The target was the Hpt domain-containing protein from Paracoccus sphaerophysae.

Target sequence: MIDWERVTSLRDEVGEDEFRPLVEMFLDEIEAGLMALGSANPVVTWDSLNLLKGCSLNLGLTAFFRICDTWEKLMASGKADQLEIDLLLASYATSKQLLLRDLDWMTGGQGATGVA

Starting nanobody, numbered sequentially along the chain: QVQLQESGGGLVQAGGSLRLSCAASGHTQGIFSVGWFRQAPGKEREFVGAINWYRGSTSYADSVKDRFTISRDNAKNTVYLEMNNLKPEDTAVYYCAASIVPFRRSLAPFKRGYWGQGTQVTVSS

The predicted pose of the binder on its target:
């Protein structure tokens, strides 16, 4: 579910001090996007969907990324009505739980390493 | 990883206009912001402006506000710097930098970002 090679590469690219704040920033961006999708007047744009894809790519959220990628293709073919928001939300919830469980260990809270 | 190439620099008279391009290639899906910087001879590199890749919001240094505009072309993975009413003090090497972090206020994310080689802009009197 989590691409830990990508998560580790992210940490190496930005450095230890920036890693945890960056992960939290990406999670905040995803959650803001999901709130907009669940709003009374949801607006799905190419940019908003690709924002979610970019965040998930950088955090290694592979399952979430695939759902966003599928939605992008459905939108491109005029089938946006086939998107199931509950599937996207459920994937995010599972991915966030797994990521944060191991992220706390990686950022020195308990001194543990990430789970492969 | 990500490669950036600036283009569009050159010699222009004061009051003139110029458009710079920053073309991104490689693993560009992870880019969240692009910044423009410039460095005049003997001076430190200074921030010019930035754009958030996906949200499109922009920010500018006070010295160029109202004269410079940053935009993005999604199809070409390219960011532009439109420079109007150019002054001799705008003479510098202009650099673009890309970051995997959205731009908010801090320039720190660009220090660890990807940088182009720069393009010379010379504004004559």
């Amino acid at each position: 579910m989590i691409d830990w090679e990508r998560v580790t590469s992210l940490r190496d690219e930005v450095g230890e001090d920036e890693f945890r704040p960056l992960v939290e920033m990406f999670l905040d961006e995803i959650e803001a996007g999901l709130m907009a999708l669940g709003s009374a007047n949801p607006v799905v744009t190419w940019d908003s969907l690709n924002l979610l894809k970019g965040c998930s790519l950088n955090l290694g959220l592979t399952a979430f990324f695939r759902i966003c990628d599928t939605w992008e293709k459905l939108m491109a073919s005029g089938k946006a009505d086939q998107l199931e928001i509950d599937l996207l939300l459920a994937s995010y919830a599972t991915s966030k739980q797994l990521l944060l469980r191991d992220l706390d260990w990686m950022t020195g809270g308990q001194g543990a390493t990430g789970v492969a | 990883q990500v490669q950036l190439q600036e283009s569009g620099g050159g010699l222009v008279q004061a009051g003139g206009s110029l458009r710079l391009s920053c073309a991104a290639s490689g693993h560009t899906q992870g880019i969240f912001s692009v910044g423009w910087f410039r460095q005049a001879p003997g001076k430190e590199r200074e921030f010019v402006g930035a754009i958030n890749w996906y949200r499109g919001s922009t920010s500018y240094a006070d010295s160029v506000k109202d004269r410079f505009t940053i935009s993005r072309d999604n199809a070409k993975n390219t960011v532009y710097l439109e420079m109007n009413n150019l002054k001799p003090e705008d003479t510098a090497v202009y650099y673009c930098a890309a970051s995997i972090v959205p731009f908010r206020r801090s320039l720190a994310p660009f220090k660890r970002g990807y940088w182009g080689q720069g393009t010379q802009v010379t504004v004559s009197s």

All structures, and the effect of every change on binding, were inferred by computation and were not measured.

## Trial 1: R112->E

The R112->E mutant was predicted to have lower affinity than the template, which at this point was the starting nanobody. Binder R112, in CDR3, had only grazed the target's E13, V14 and E18, and with glutamate there the complex could not be modelled reliably. The change put a negative charge beside two acidic side chains, so repulsion was a plausible cause.

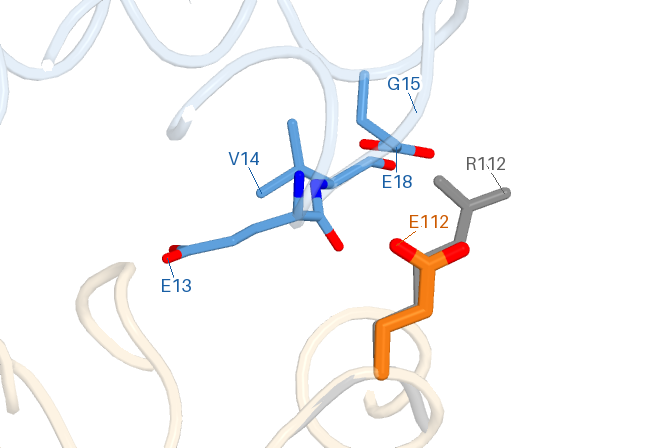
R112->E laid onto the template's pose near target E13, V14, G15 and E18, with the old side chain in gray, the new one in orange and the target's residues in blue. Here and below, any dashes link polar atoms that lie close in one sampled model; a bond that most other predictions lack is treated as absent in the text.

## Trial 2: R55->D

As a result of R55->D, a great deal of predicted affinity was lost. In the template, this CDR2 arginine formed a salt bridge with target E29 and lay against L51. The aspartate variant had no dependable placement on the target. A short acidic side chain would be expected to give up both the ion pair and the long aliphatic stem, and it might also have repelled E29.

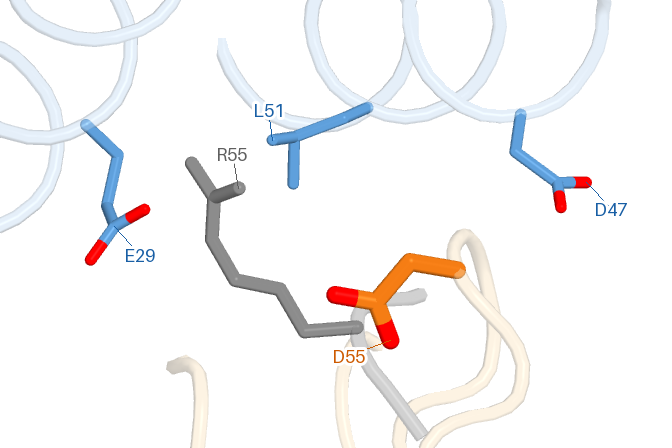
R55->D with target E29, D47 and L51.

## Trial 3: Y54->S

The computed verdict on Y54->S was much weaker binding. Binder Y54, also in CDR2, had rested against target N50 and L51, and the serine variant settled into no convincing pose. Serine keeps a hydroxyl but has no ring, which suggested that the site needed the broad surface of the tyrosine.

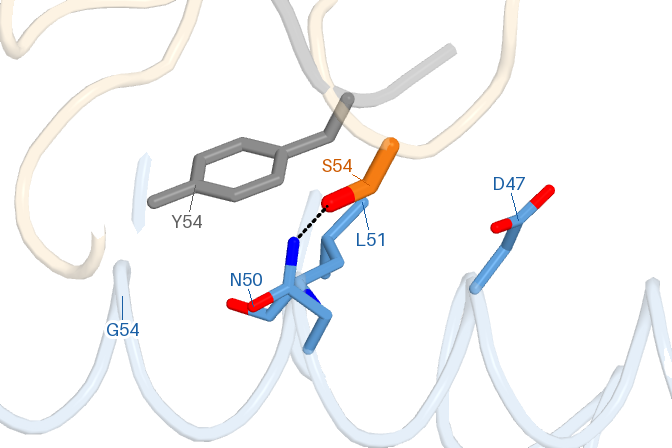
Y54->S with target D47, N50, L51 and G54.

## Trial 4: R104->I

R104->I was predicted to make the binder far less potent than the template. The CDR3 arginine had leaned on target M25, while the isoleucine variant could not be positioned with any certainty. A hydrophobic residue might seem a natural partner for methionine, but isoleucine is short, branched and uncharged. The reach or the charge of arginine probably mattered on this acidic face of the target.

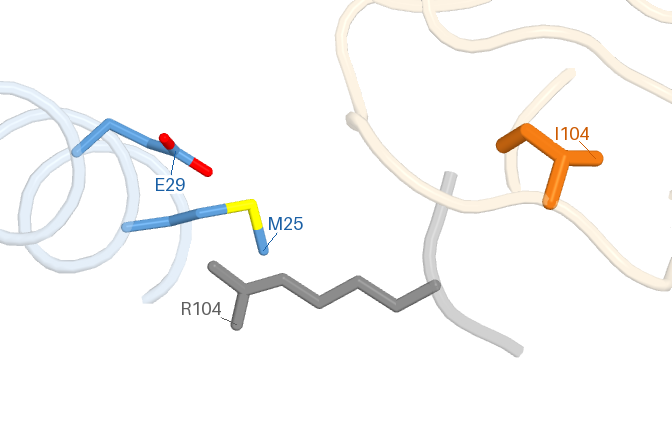
R104->I laid onto the template's pose, with target M25 and E29.

## Trial 5: R104->Y

The R104->Y mutant was classed as reducing predicted affinity. Again the arginine's contact with target M25 gave way to an uncertain pose, although the penalty was smaller than with isoleucine. A large ring may have replaced some of the arginine's surface. Both substitutions removed a positive charge and a flexible chain, and the trials could not separate the two properties.

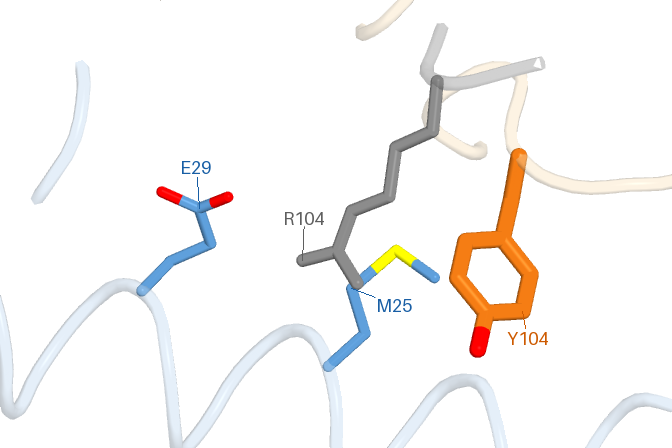
R104->Y with target M25 and E29.

## Trial 6: R112->Y

With R112->Y, predicted affinity for the target fell sharply. The arginine's light touch on target E13, V14 and E18 was replaced by no trustworthy arrangement at all. Since neutral tyrosine fared even worse than glutamate, repulsion could not be the whole story at this position. The arginine may have supplied electrostatic attraction or supported the shape of CDR3, but its sparse contacts did not explain so large an effect.

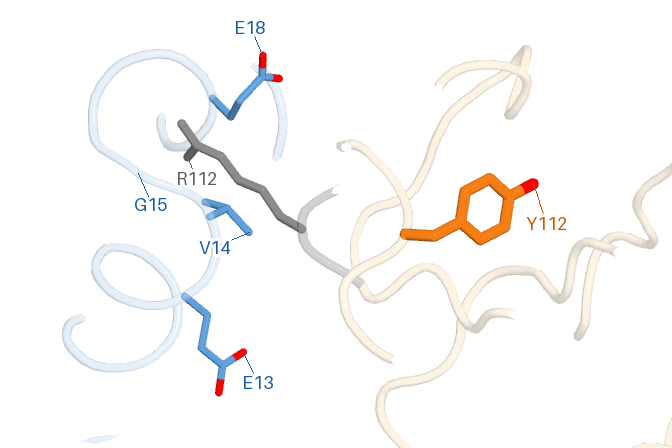
R112->Y laid onto the template's pose, with target E13, V14, G15 and E18.

## Trial 7: Y54->F

For Y54->F, modelled binding held about steady. Phenylalanine sat against target N50 and L51 just as tyrosine had. Taken with the serine result, this suggested that the aromatic ring did the work and that the hydroxyl was dispensable in this template. With no clear gain, the template kept its tyrosine.

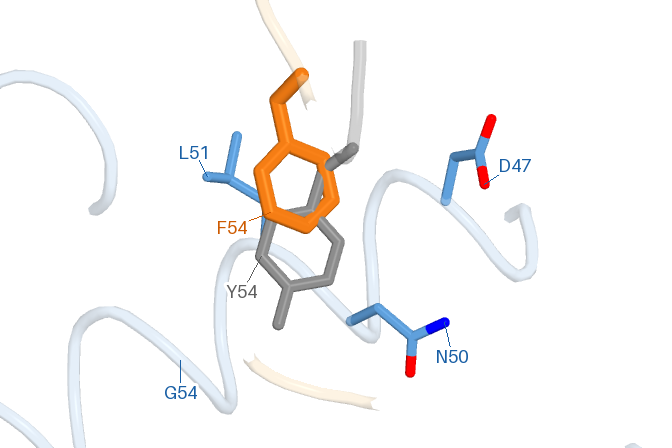
Y54->F with target D47, N50, L51 and G54.

## Trial 8: I100->R

I100->R was expected to make the binder more potent than the template. The CDR3 isoleucine had been near target L10, E13, V14, L22, F26 and N58 without engaging any of them firmly. Arginine hydrogen-bonded to the backbone of target R6 and to S9 and N58, and it packed against L10 and N58. Its own backbone also bonded to N58, and elsewhere binder Y54 gained a hydrogen bond to the backbone of target N50.

Arginine seemed to suit this mixed site because its stem could lie along the leucine while its tip reached polar partners. The variant became the template.

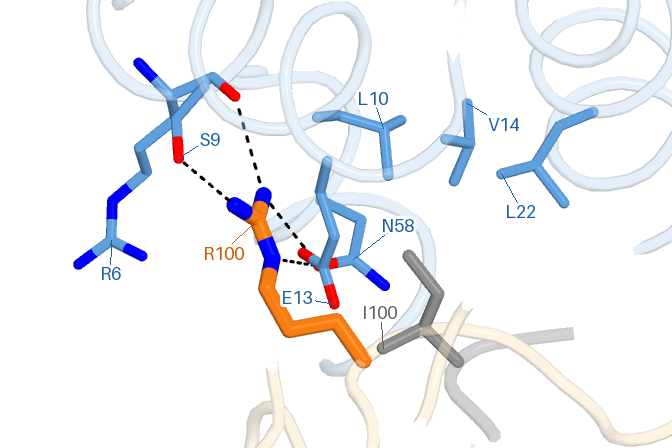
I100->R with target R6, S9, L10, E13, V14, L22 and N58.

## Trial 9: V101->H

The V101->H mutant showed a large drop in predicted affinity. Binder V101 had been in nonpolar contact with target L22, and no reliable pose emerged for histidine. The imidazole ring is both bigger and more polar than valine, and either feature could have been unwelcome beside the leucine.

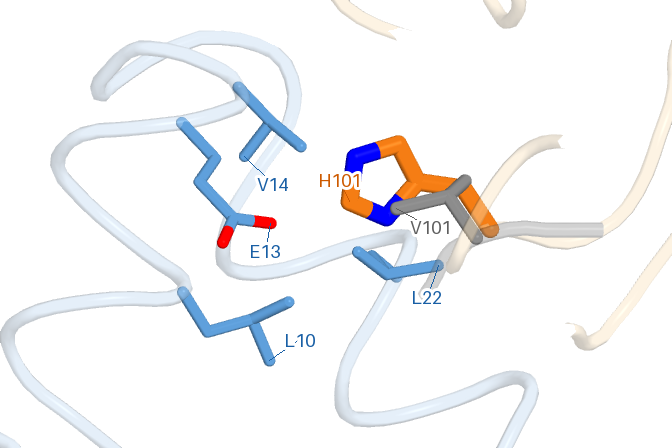
V101->H with target L10, E13, V14 and L22.

## Trial 10: V101->N

V101->N cost the binder much of its predicted affinity. The valine's contact with target L22 was again exchanged for an ill-defined complex. Asparagine is much closer to valine in size, so bulk alone was an unlikely explanation for the two results. More probably, a polar group was costly to bury against this hydrophobic patch.

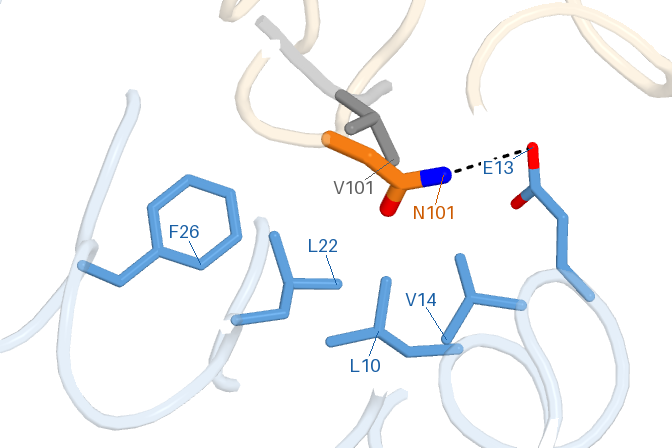
V101->N with target L10, E13, V14, L22 and F26.

## Trial 11: R100->Y

On R100->Y, the prediction was that binding worsened. Tyrosine kept the main-chain hydrogen bond to target N58 but lost the arginine's side-chain bonds to R6, S9 and N58, along with its packing on L10 and N58. The pose shifted: binder V101 moved from target L22 to L10, binder P102 met L22, and binder Q29 bonded to target K53. These new contacts apparently did not make up for the lost network. Like the original isoleucine, tyrosine lacked the flexible reach and multiple hydrogen-bond donors of arginine, which stayed in the template.

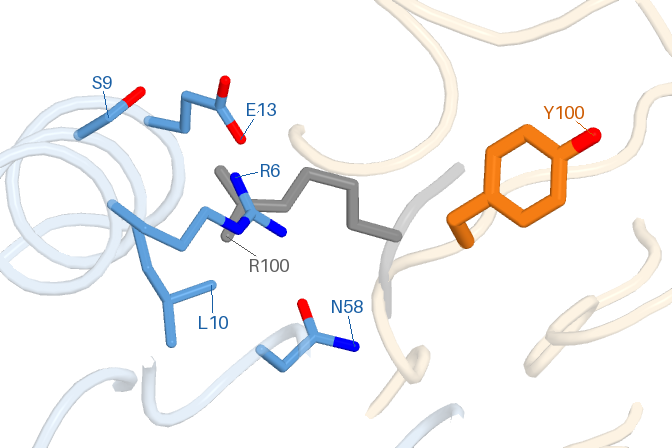
R100->Y with target R6, S9, L10, E13 and N58.

## Trial 12: G30->S

G30->S was predicted to render the binder far more potent than the template. The CDR1 residue itself did little at the interface: glycine had skimmed target L57 and N58, and serine skimmed only L57. The main differences lay elsewhere. Binder Y54 now packed against target D47, framework R72 formed a salt bridge with that same aspartate, and binder V101 reached target V14. Binder Q29 lost a hydrogen bond to target N50.

Serine allows fewer backbone conformations than glycine, so it may have steadied CDR1 and reseated the neighboring loops, though its own contacts could not establish this. The change was carried forward with R100.

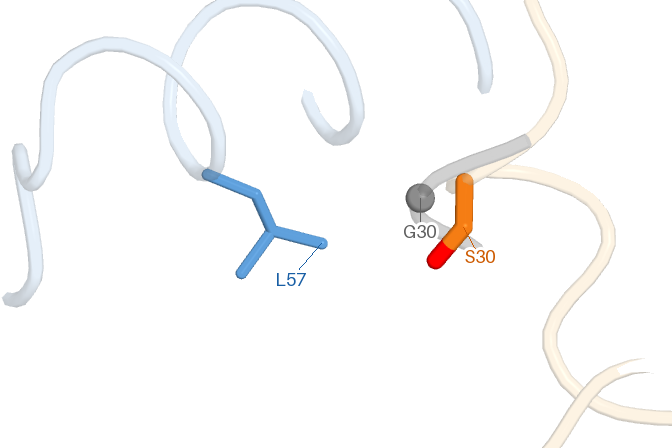
G30->S with target L57.

## Trial 13: T28->L

The T28->L mutant was classed as enhancing predicted affinity. Both threonine and leucine made only glancing contact with target N50, and the one other difference was that binder Q29 no longer packed against target L57. The contacts did not account for the gain, which may have arisen within CDR1 itself. L28 joined S30 and R100 in the template.

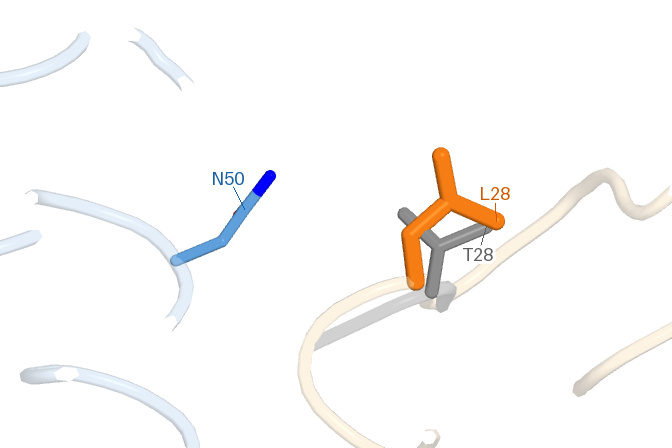
T28->L with target N50.

## Trial 14: Y54->P

As a result of Y54->P, predicted affinity dropped steeply. By now the tyrosine lay against target D47, N50 and L51 and hydrogen-bonded to the backbone of the last two. Proline touched only E29 and L51. Binder P102 gained contact with target L22, but the R72 salt bridge to target D47, an R100 hydrogen bond to target N58 and the V101 contact with target V14 all disappeared.

As with serine, removing the aromatic ring was the likely problem. Proline's constrained backbone may also have distorted CDR2, which would fit losses spread so widely across the interface.

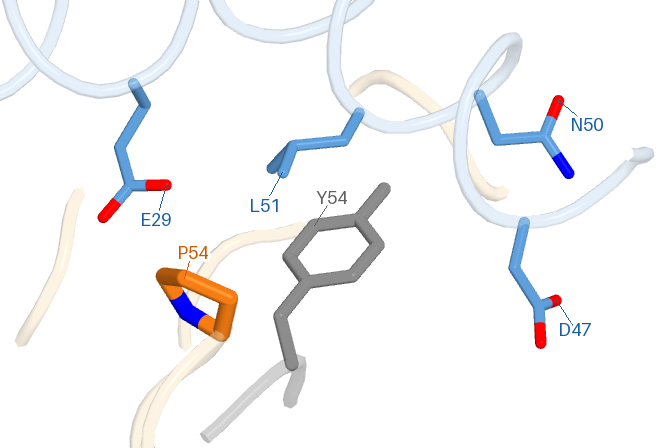
Y54->P with target E29, D47, N50 and L51.

## Trial 15: W53->R

The modelled verdict on W53->R was that binding became much worse. Binder W53, in CDR2, had made no consistent contact with the target, whereas arginine hydrogen-bonded to N50 and packed against L51. Binder Q29 gained a backbone bond to target N50, Y54 met target E29, and P102 met target L22. However, Y54 lost its packing on target D47 and its bond to the L51 backbone, and the salt bridge from binder R72 to D47 broke.

The tryptophan may have held CDR2 in shape, or the arginine may have displaced its neighbors. In either case, the new direct contacts seemed to be worth less than those they disturbed.

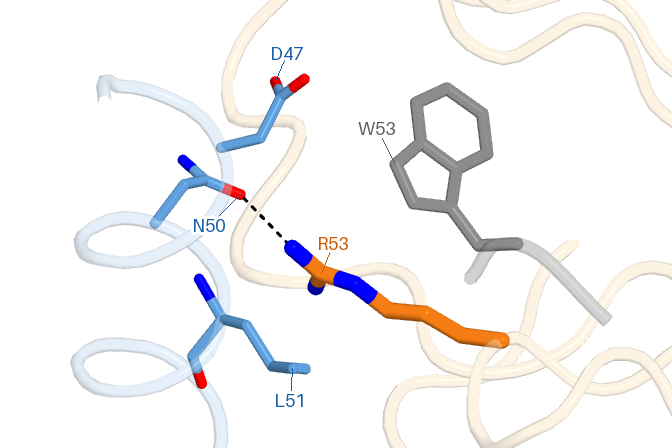
W53->R with target D47, N50 and L51.

## Trial 16: P102->L

P102->L was predicted to leave the binder much less potent than the template. The CDR3 proline had nestled against target M25 and F26, and the leucine variant yielded no credible pose. Leucine is also hydrophobic, so nonpolar character was evidently not enough. Proline's compact shape, or its restraint on the loop, was probably what suited the site.

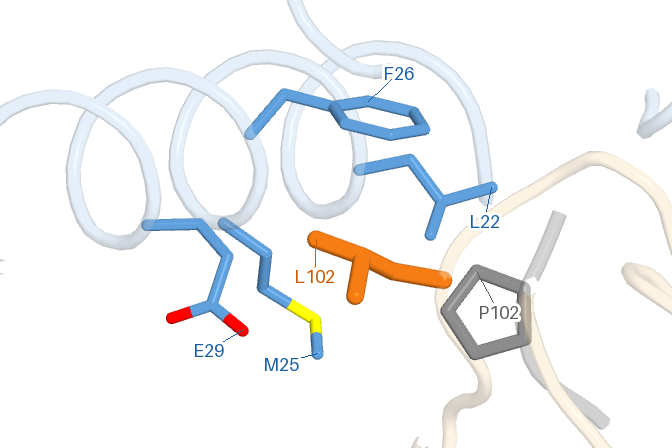
P102->L with target L22, M25, F26 and E29.

## The best design and what the target wants

The best design was the template from trial 13, carrying T28->L/G30->S/I100->R. It was predicted to bind far better than the starting nanobody, with a confidently modelled interface.

Final sequence: QVQLQESGGGLVQAGGSLRLSCAASGHLQSIFSVGWFRQAPGKEREFVGAINWYRGSTSYADSVKDRFTISRDNAKNTVYLEMNNLKPEDTAVYYCAASRVPFRRSLAPFKRGYWGQGTQVTVSS

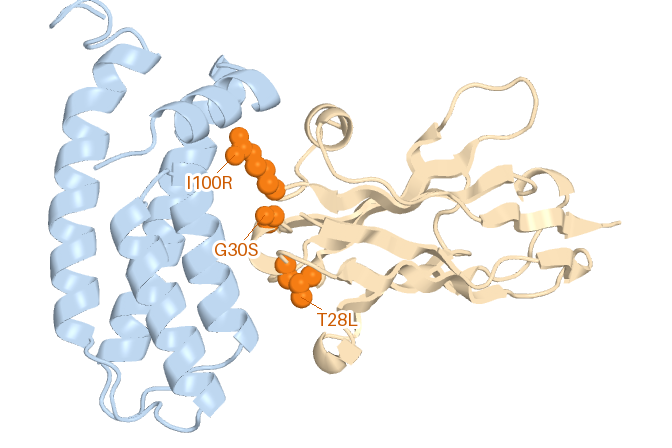
The whole final complex, with the target in pale blue, the binder in pale orange and the side chains that differ from the start as orange spheres.

The predictions favored a nonpolar center on the target's helical face. Binder V101 covered target V14 and L22, and P102 covered M25 and F26, both with compact hydrophobic side chains. Binder F32, which was never varied, lay against target F26, L51, G54 and C55. Position 54 called for an aromatic ring over target D47, N50 and L51, although phenylalanine matched tyrosine only in a test that preceded the tyrosine's hydrogen bonds.

Around this center, the models favored arginines facing the target's acidic residues. In the final complex, binder R55, R72 and R104 formed salt bridges with target E29, D47 and E18, respectively, and R112 rested against E13. Binder R100 paired with target E13, bonded to S9 and N58 and packed on L10, despite the like charge of target R6 nearby. In CDR1, serine at 30 and leucine at 28 were preferred, probably for indirect reasons.

The predictions argued against acidic residues at binder positions 55 and 112, uncharged replacements for R100, R104 or R112, polar residues at 101, and loss of the aromatic ring at 54. They also favored keeping P102 and W53, even though the tryptophan made no steady contact with the target.